The target is a thioesterase domain-containing protein from Rothia, and the sequence shown may be only one domain of it.

Target sequence: MTENSHDHYQHVLKKLGTGALSEKLGIRIHEASPEYLVATMPVEGNTQPVGLLHGGASAALAETAGSLAAFLSVADKGQAAVGVDLNITHMLPARTGTVTATCRAVKLGRTVTVHTVDITDDAGRLVATARITNNIITPPASATATGQ

Starting binder, a 94-residue minibinder: MLAEVLKRALERLKELADKQNIEIAELRVFLVDDKVIVVPVRDGISREIARVIKSEFKDELAEYMKKQGIYRITLGYNRKTGKVKARIRFAEEN

Every structure here, and every verdict on whether a change helps or hurts binding, is a computational prediction that no experiment has confirmed.

The first variant carries three mutations: Arg28→Tyr, Val39→Tyr and Asp43→Gln. In the starting design, Arg28 sits on the binder's first strand and forms a salt bridge with the target's Glu31. Val39, on the second strand, lightly touches the target's Tyr36, Val38, Thr100 and Thr102. Asp43, in a loop, makes a backbone hydrogen bond to the target's Arg104. Together the mutations are predicted to be very damaging, and the starting design remains the best design so far. The model no longer places the binder with confidence, so the new contacts can't be read. Losing the positive charge opposite Glu31 may contribute, but the three effects can't be separated.

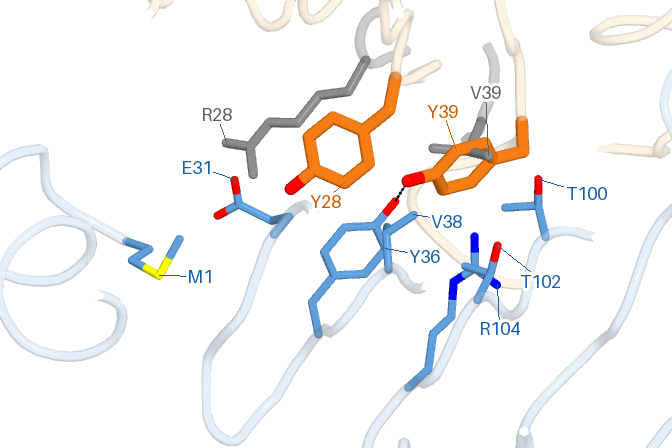
Close-up of Arg28→Tyr and Val39→Tyr, with the old side chains gray, the new ones orange and target residues including Glu31, Tyr36, Val38 and Arg104 blue. These views use one predicted model apiece and draw its polar contacts as dashes; some don't hold up in repeat predictions, and the text doesn't count them.

Next, a single mutation, Arg72→Asp, is tried on the third strand. Arg72 forms salt bridges with two acidic target residues, Glu3 and Glu31. This variant scores below the best design so far, which is kept. Asp72 places a negative charge near the target's Glu31, and although the binder's Arg89 gains a salt bridge with Glu31, that doesn't appear to make up for it. The likely reason is simple: attraction has been replaced by repulsion.

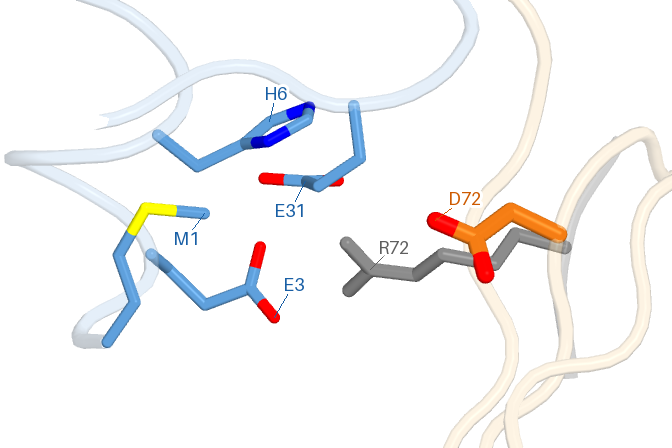
Close-up of Arg72→Asp, with the target's Glu3, His6 and Glu31.

Another variant combines Val32→Tyr with Asp43→Gln. Val32, on the first strand, packs against the target's His30, while Asp43 has the backbone hydrogen bond to Arg104 described above. The modelled interface deteriorates, and the pair is not carried forward. Tyr32 reaches both Arg28 and His30 of the target, and the binder's Ile37 gains contacts with His30 and Thr40. However, Gln43 only grazes Arg104, the binder's Asp33 loses its salt bridge with the target's Arg28, and Arg89 leaves His6. The bulkier ring may disturb its neighbours, though Asp43→Gln could share the blame.

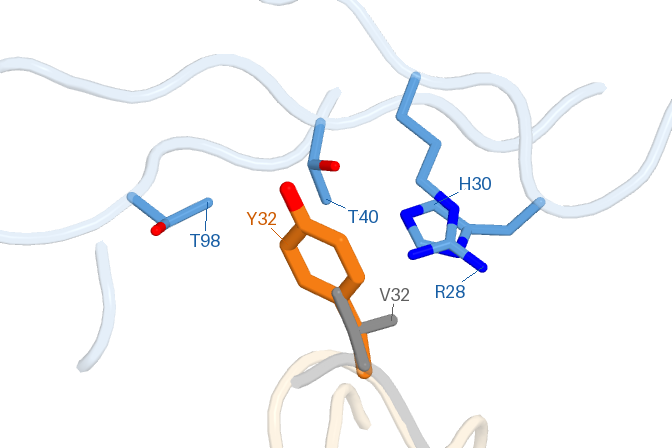
Close-up of Val32→Tyr, with the target's Arg28, His30, Thr40 and Thr98.

Phe30→His is tested alone. Phe30, on the first strand, packs against the target's His30, Glu31 and Val38. In this setting the mutation is predicted to be harmful, and Phe30 stays. His30 of the binder gains a hydrogen bond to Glu31 but gives up the contacts with the target's His30 and Val38. A smaller, more polar ring probably offers less hydrophobic cover, and the added hydrogen bond doesn't seem to compensate here.

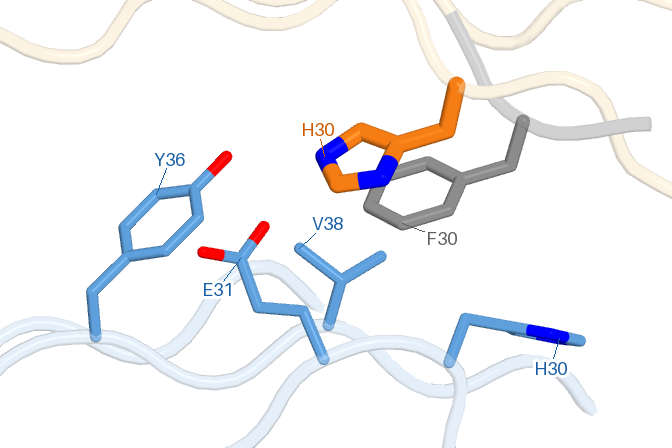
Close-up of Phe30→His, with the target's His30, Glu31, Tyr36 and Val38.

The following variant removes two arginines, through Arg28→Gln and Arg89→Ala. Arg28 has its salt bridge with the target's Glu31; Arg89, on the fourth strand, forms salt bridges with Glu3 and Asp7 and packs against His6. The pair is expected to reduce affinity, so both arginines remain. Gln28 turns to the target's Tyr36, packing there and forming a hydrogen bond, while Ala89 has no steady contact. The probable cause is the loss of positive charge facing an acidic patch, but the variant doesn't show which arginine matters more.

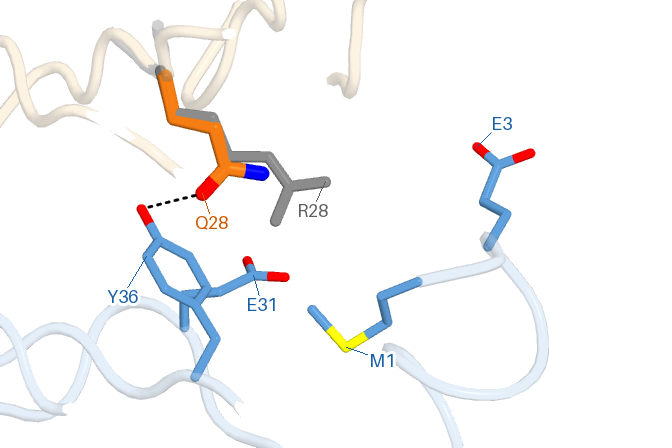
Close-up of Arg28→Gln, with the target's Glu3, Glu31 and Tyr36.

Three mutations come together in the next variant: Phe30→Tyr, Arg51→Glu and Ala91→Val. Phe30 has the contacts already described, Arg51 packs from the second helix against the target's Gly124, and Ala91 touches nothing steadily. The result falls far below the best design so far, which is unchanged. With no reliable placement of the binder, the contacts can't explain the drop or divide it among the three mutations.

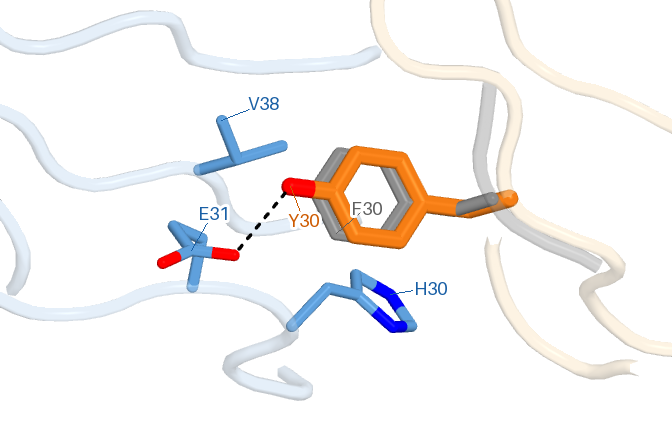
Close-up of Phe30→Tyr, with the target's His30, Glu31 and Val38.

Gly44→Arg changes a position at the second helix. Gly44 has no side chain to offer and only brushes the target's Arg104. The mutation is predicted to be advantageous, and Arg44 is carried forward in a new best design so far. It forms a salt bridge with the target's Asp118, packs against Asp118 and Thr116, and hydrogen-bonds to Thr129. It also lies near the like-charged Arg104, but the attraction to Asp118 probably outweighs that.

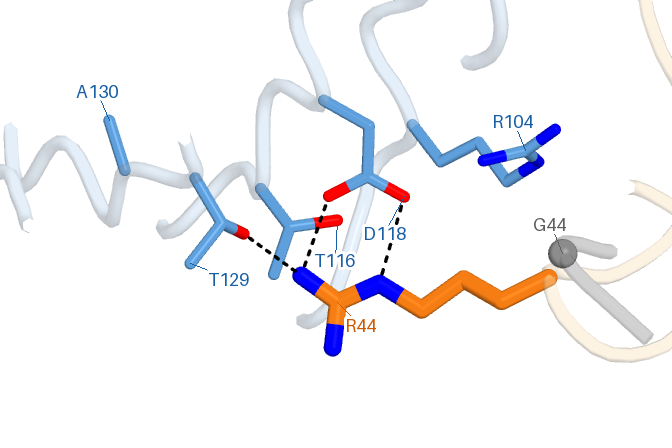
Close-up of Gly44→Arg, with the target's Arg104, Thr116, Asp118, Thr129 and Ala130.

On this background, a variant brings in Val41→Gln, Glu92→Tyr and Asn94→Glu, all in loops. Val41 packs against the target's Tyr36 and makes a backbone hydrogen bond to Arg104; Glu92 has no steady contact; Asn94 hydrogen-bonds to the target's Lys14. The variant scores below the best design so far and is dropped. Gln41 still packs against Tyr36 but loses the backbone hydrogen bond, Tyr92 just reaches Asp7, and Glu94 hardly meets Lys14. Two lost hydrogen bonds may account for the decline, without showing which mutation is responsible.

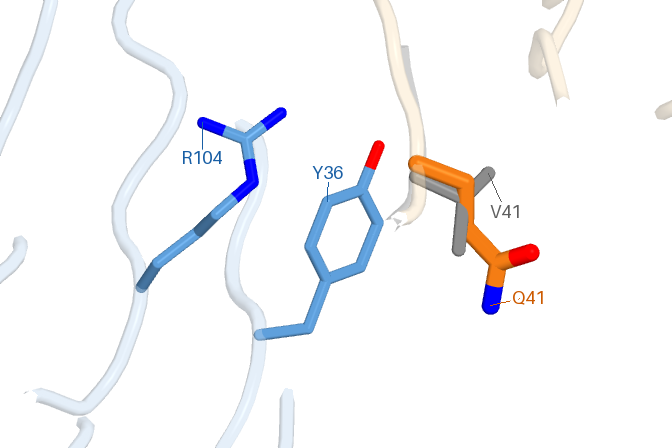
Close-up of Val41→Gln, with the target's Tyr36 and Arg104.

Arg51→Leu is a single mutation on the second helix. Arg51 now hydrogen-bonds to the backbone of the target's Ala123 and packs against Gly124 and Arg125, despite sharing a charge with Arg125. Replacing it is predicted to be severely harmful, and Arg51 is retained. Leu51 packs against Ala123 and Gly124, but its side chain can't form a hydrogen bond, which is a plausible reason for the large loss.

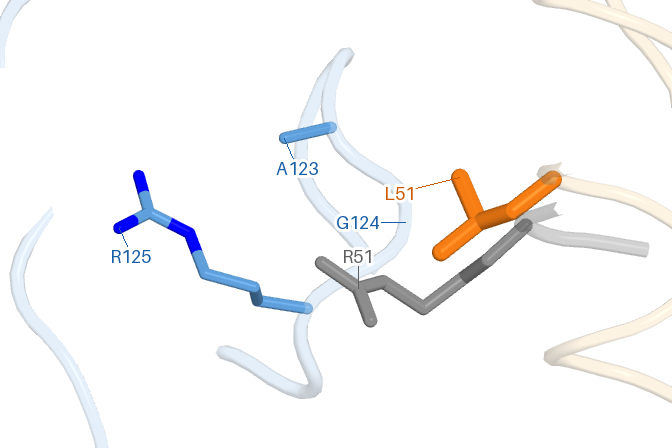
Close-up of Arg51→Leu, with the target's Ala123, Gly124 and Arg125.

The same helix is changed again in a variant with Val41→Ala, Arg47→Ala and Arg51→Trp. Val41 and Arg51 have the contacts just described, and Arg47 packs against the target's Leu126. The modelled interface deteriorates sharply, and none of the three is kept. Trp51 retains the hydrogen bond to the backbone of Ala123 and packs against Ala123 and Gly124. Ala47 touches nothing steadily, and Ala41 makes only faint contact with Tyr36 and Arg104. Lost side-chain contact at 41 and 47 may be part of the problem, but the role of Trp51 can't be isolated.

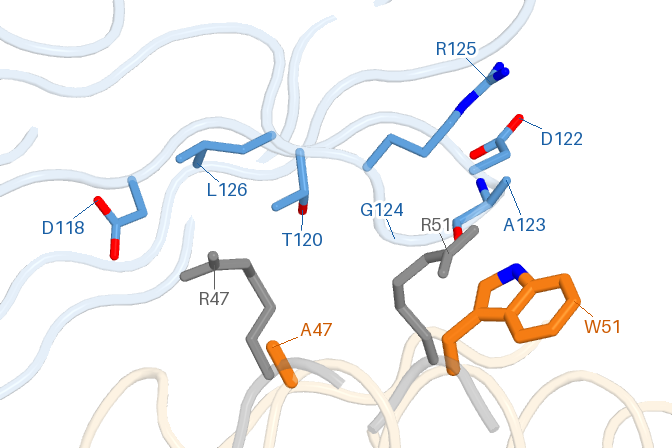
Close-up of Arg51→Trp and Arg47→Ala, with target residues including Asp118, Ala123, Gly124, Arg125 and Leu126.

Position 30 returns with Phe30→Glu alone. Phe30 still packs against the target's His30, Glu31 and Val38. This mutation is predicted to be highly damaging, and Phe30 remains in the best design so far. The binder isn't placed confidently, so no new contacts can be trusted. A likely reason is that a negative charge is poorly suited to a site beside Glu31.

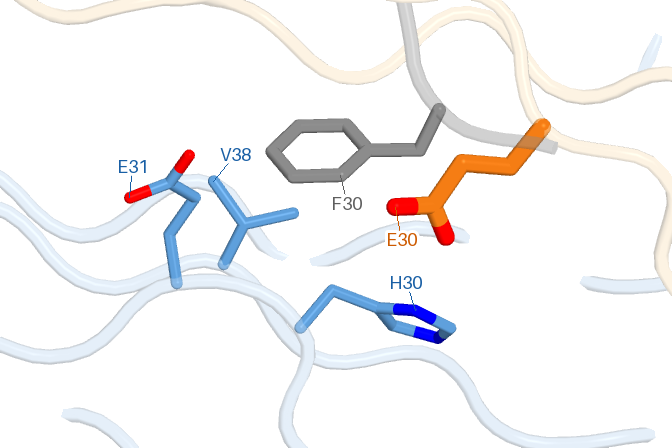
Close-up of Phe30→Glu, with the target's His30, Glu31 and Val38.

Phe30→His now reappears in company, with Arg47→Gln and Lys54→Ile. Phe30 and Arg47 have the contacts given above, while Lys54, on the second helix, hydrogen-bonds to the backbone of the target's Asp122. Together, the three are expected to enhance affinity, and all are carried forward. The binder's His30 packs against the target's His30 and Glu31 and hydrogen-bonds to Glu31. Gln47 hydrogen-bonds to the backbone of Gly124, and Ile54 packs against Ala123. Some contacts disappear, including the backbone hydrogen bonds from Pro40 to Tyr36 and from Asp43 to Arg104. The new contacts at 47 and 54 may offset the cost seen for His30 alone, but the gain belongs to the set.

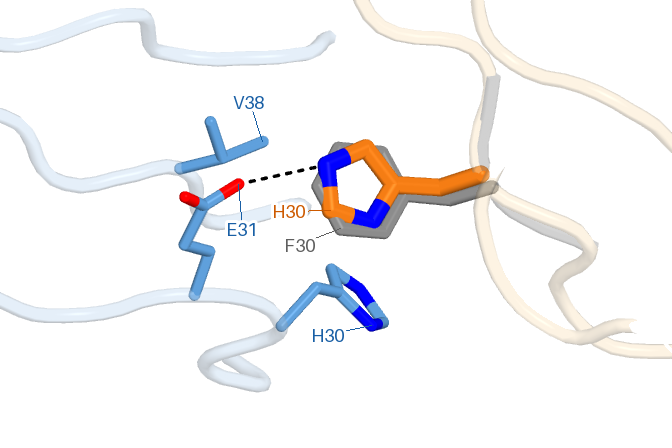
Close-up of Phe30→His, with the target's His30, Glu31 and Val38.

A further variant makes three positions more hydrophobic: Arg28→Tyr, Arg44→Leu and Gln47→Phe. Arg28 and Arg44 hold salt bridges with the target's Glu31 and Asp118, and Gln47 has its hydrogen bond to the backbone of Gly124. The variant scores far below the best design so far, which stands. The binder's placement is again uncertain. Removing two positive charges that face acidic residues is a reasonable explanation, though Gln47→Phe may also contribute.

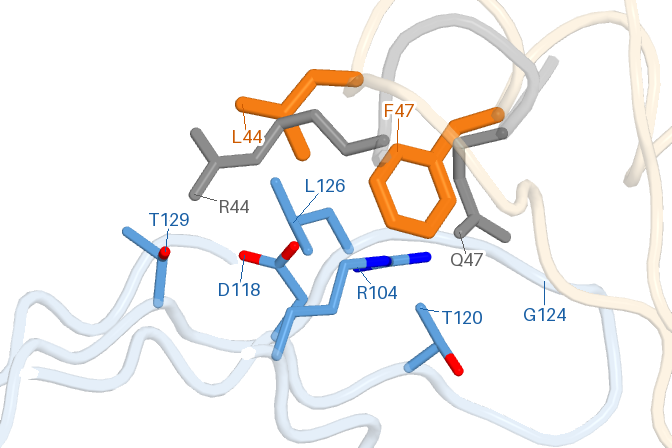
Close-up of Gln47→Phe and Arg44→Leu, with target residues including Arg104, Asp118, Gly124, Leu126 and Thr129.

Ile54→Leu is a subtle swap between side chains of the same size and similar character. Ile54 packs against the target's Ala123. Even so, the change is predicted to be harmful, and Ile54 stays. Leu54 packs against the same Ala123, so the contacts don't explain the result.

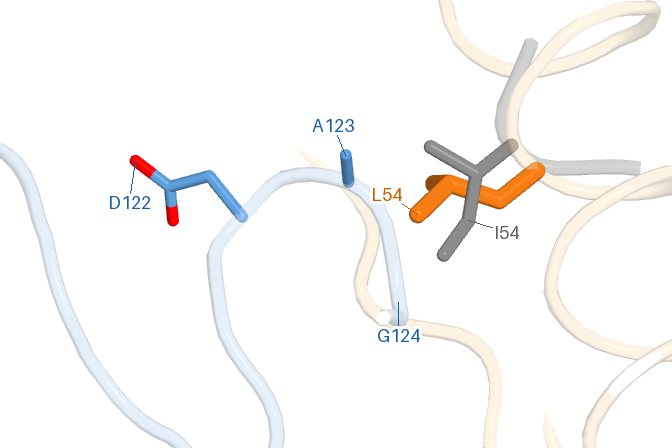
Close-up of Ile54→Leu, with the target's Asp122, Ala123 and Gly124.

Gln20→Lys is paired with Val39→Thr. Gln20, on the first helix, has no steady contact with the target, and Val39 only skims Tyr36, Val38, Thr100 and Thr102. The modelled interface improves, and both mutations enter the best design so far. Lys20 still makes no steady contact, whereas Thr39 hydrogen-bonds to the target's Tyr36 and packs against Val38. Pro40 regains its backbone hydrogen bond to Tyr36, although Val41 loses the one to Arg104. Thr39 is the likelier source of the gain, because valine's side chain can't hydrogen-bond, but Lys20 hasn't been tested separately.

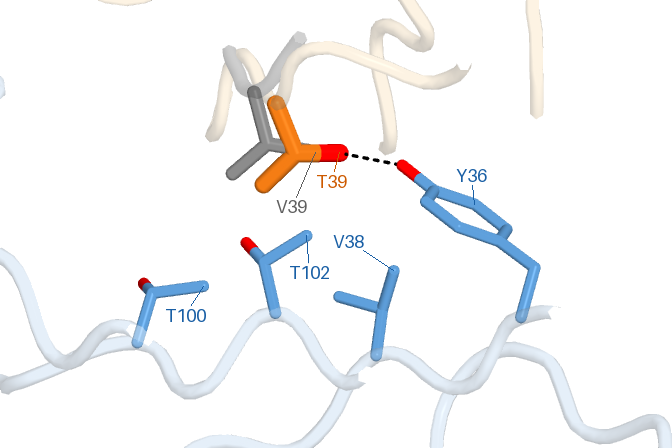
Close-up of Val39→Thr, with the target's Tyr36, Val38, Thr100 and Thr102.

Two tryptophans are introduced by Asp43→Trp and Tyr71→Trp. Asp43 now has only slight contact with the target's Arg104, and Tyr71, on the third strand, lightly touches His6 and His30. The pair is predicted to be damaging, and neither is kept. Trp71 packs against His6, but Trp43 finds no steady contact, the binder's His30 loses its packing against the target's His30, and Pro40 again loses its hydrogen bond to Tyr36. The added bulk may disturb these neighbours, with no way to tell which tryptophan is at fault.

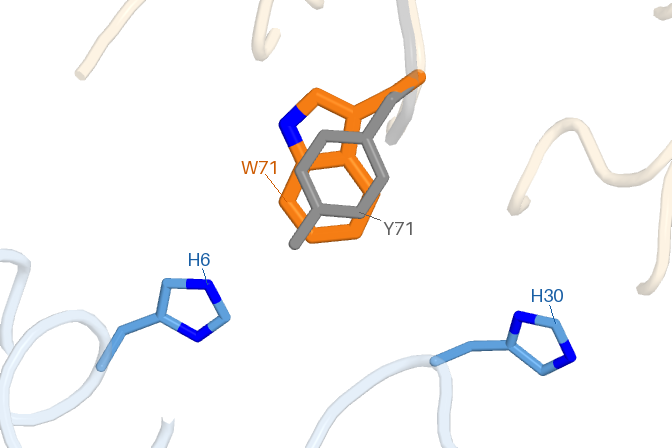
Close-up of Tyr71→Trp, with the target's His6 and His30.

Ile54→Phe tests a larger side chain where Ile54 packs against the target's Ala123. It is expected to reduce affinity greatly, and Ile54 is retained. Phe54 packs against Asp122 instead of Ala123, perhaps because the aromatic ring is too bulky for the place isoleucine occupies.

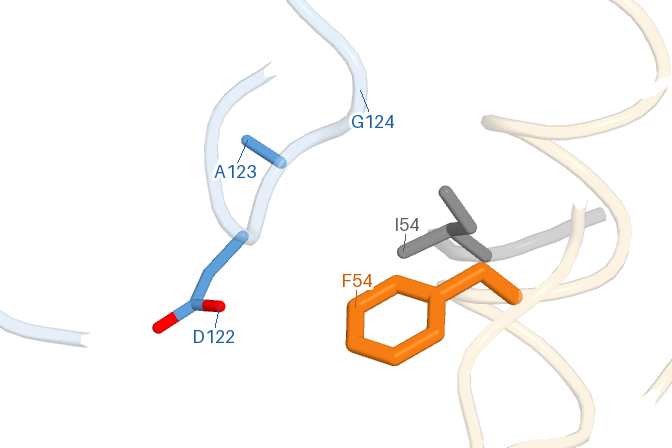
Close-up of Ile54→Phe, with the target's Asp122, Ala123 and Gly124.

The best design overall is therefore the one that gained Gln20→Lys and Val39→Thr, on top of Gly44→Arg, Phe30→His, Arg47→Gln and Lys54→Ile. It is predicted to bind far better than the starting design, and the model places it confidently.

Final binder sequence: MLAEVLKRALERLKELADKKNIEIAELRVHLVDDKVIVTPVRDRISQEIARVIISEFKDELAEYMKKQGIYRITLGYNRKTGKVKARIRFAEEN

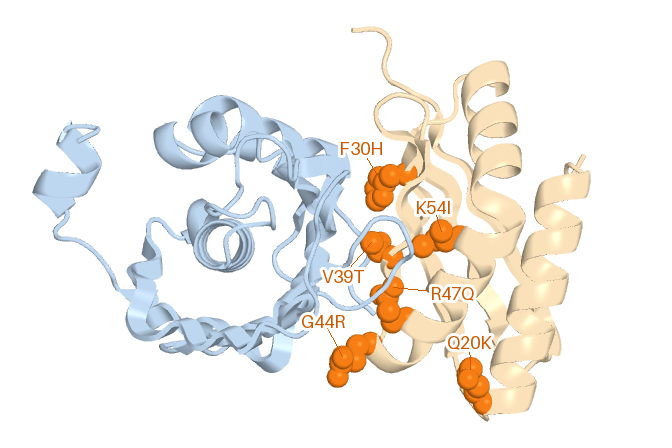
The whole final complex, with the target pale blue, the binder pale orange and the side chains that differ from the starting design shown as orange spheres.

For this target, the predictions favor positive charge where the surface is acidic. Arg72 faces Glu31, and reversing its charge is harmful on its own. Arg44 faces Asp118, and adding it is helpful on its own. Arg28 also pairs with Glu31, and every variant that removes it does worse, though always alongside other mutations. Arg89 is worth keeping too, with the same caution.

The second helix needs a close match to the loop at Asp122 to Arg125. Arg51 is best kept: leucine alone is strongly unfavorable, and glutamate and tryptophan fail in combinations. At 54, isoleucine is preferred over both leucine and phenylalanine, so shape seems to matter as well as hydrophobicity. Gln47 offers a hydrogen bond to Gly124, but its own contribution is untested.

Along the binder's edge strands, Thr39 suits Tyr36 and Val38, while tyrosine there appears only in a failed combination. Position 30 depends on context: histidine is unfavorable alone in the earlier background but accepted with Gln47 and Ile54, and glutamate is strongly unfavorable. Val32 and Val41 are sensible to leave alone, since their replacements appear only in variants that do worse. Above all, the predictions advise against placing negative charge beside Glu31, giving up the arginines that face acidic residues, or assuming that a larger side chain will bind better.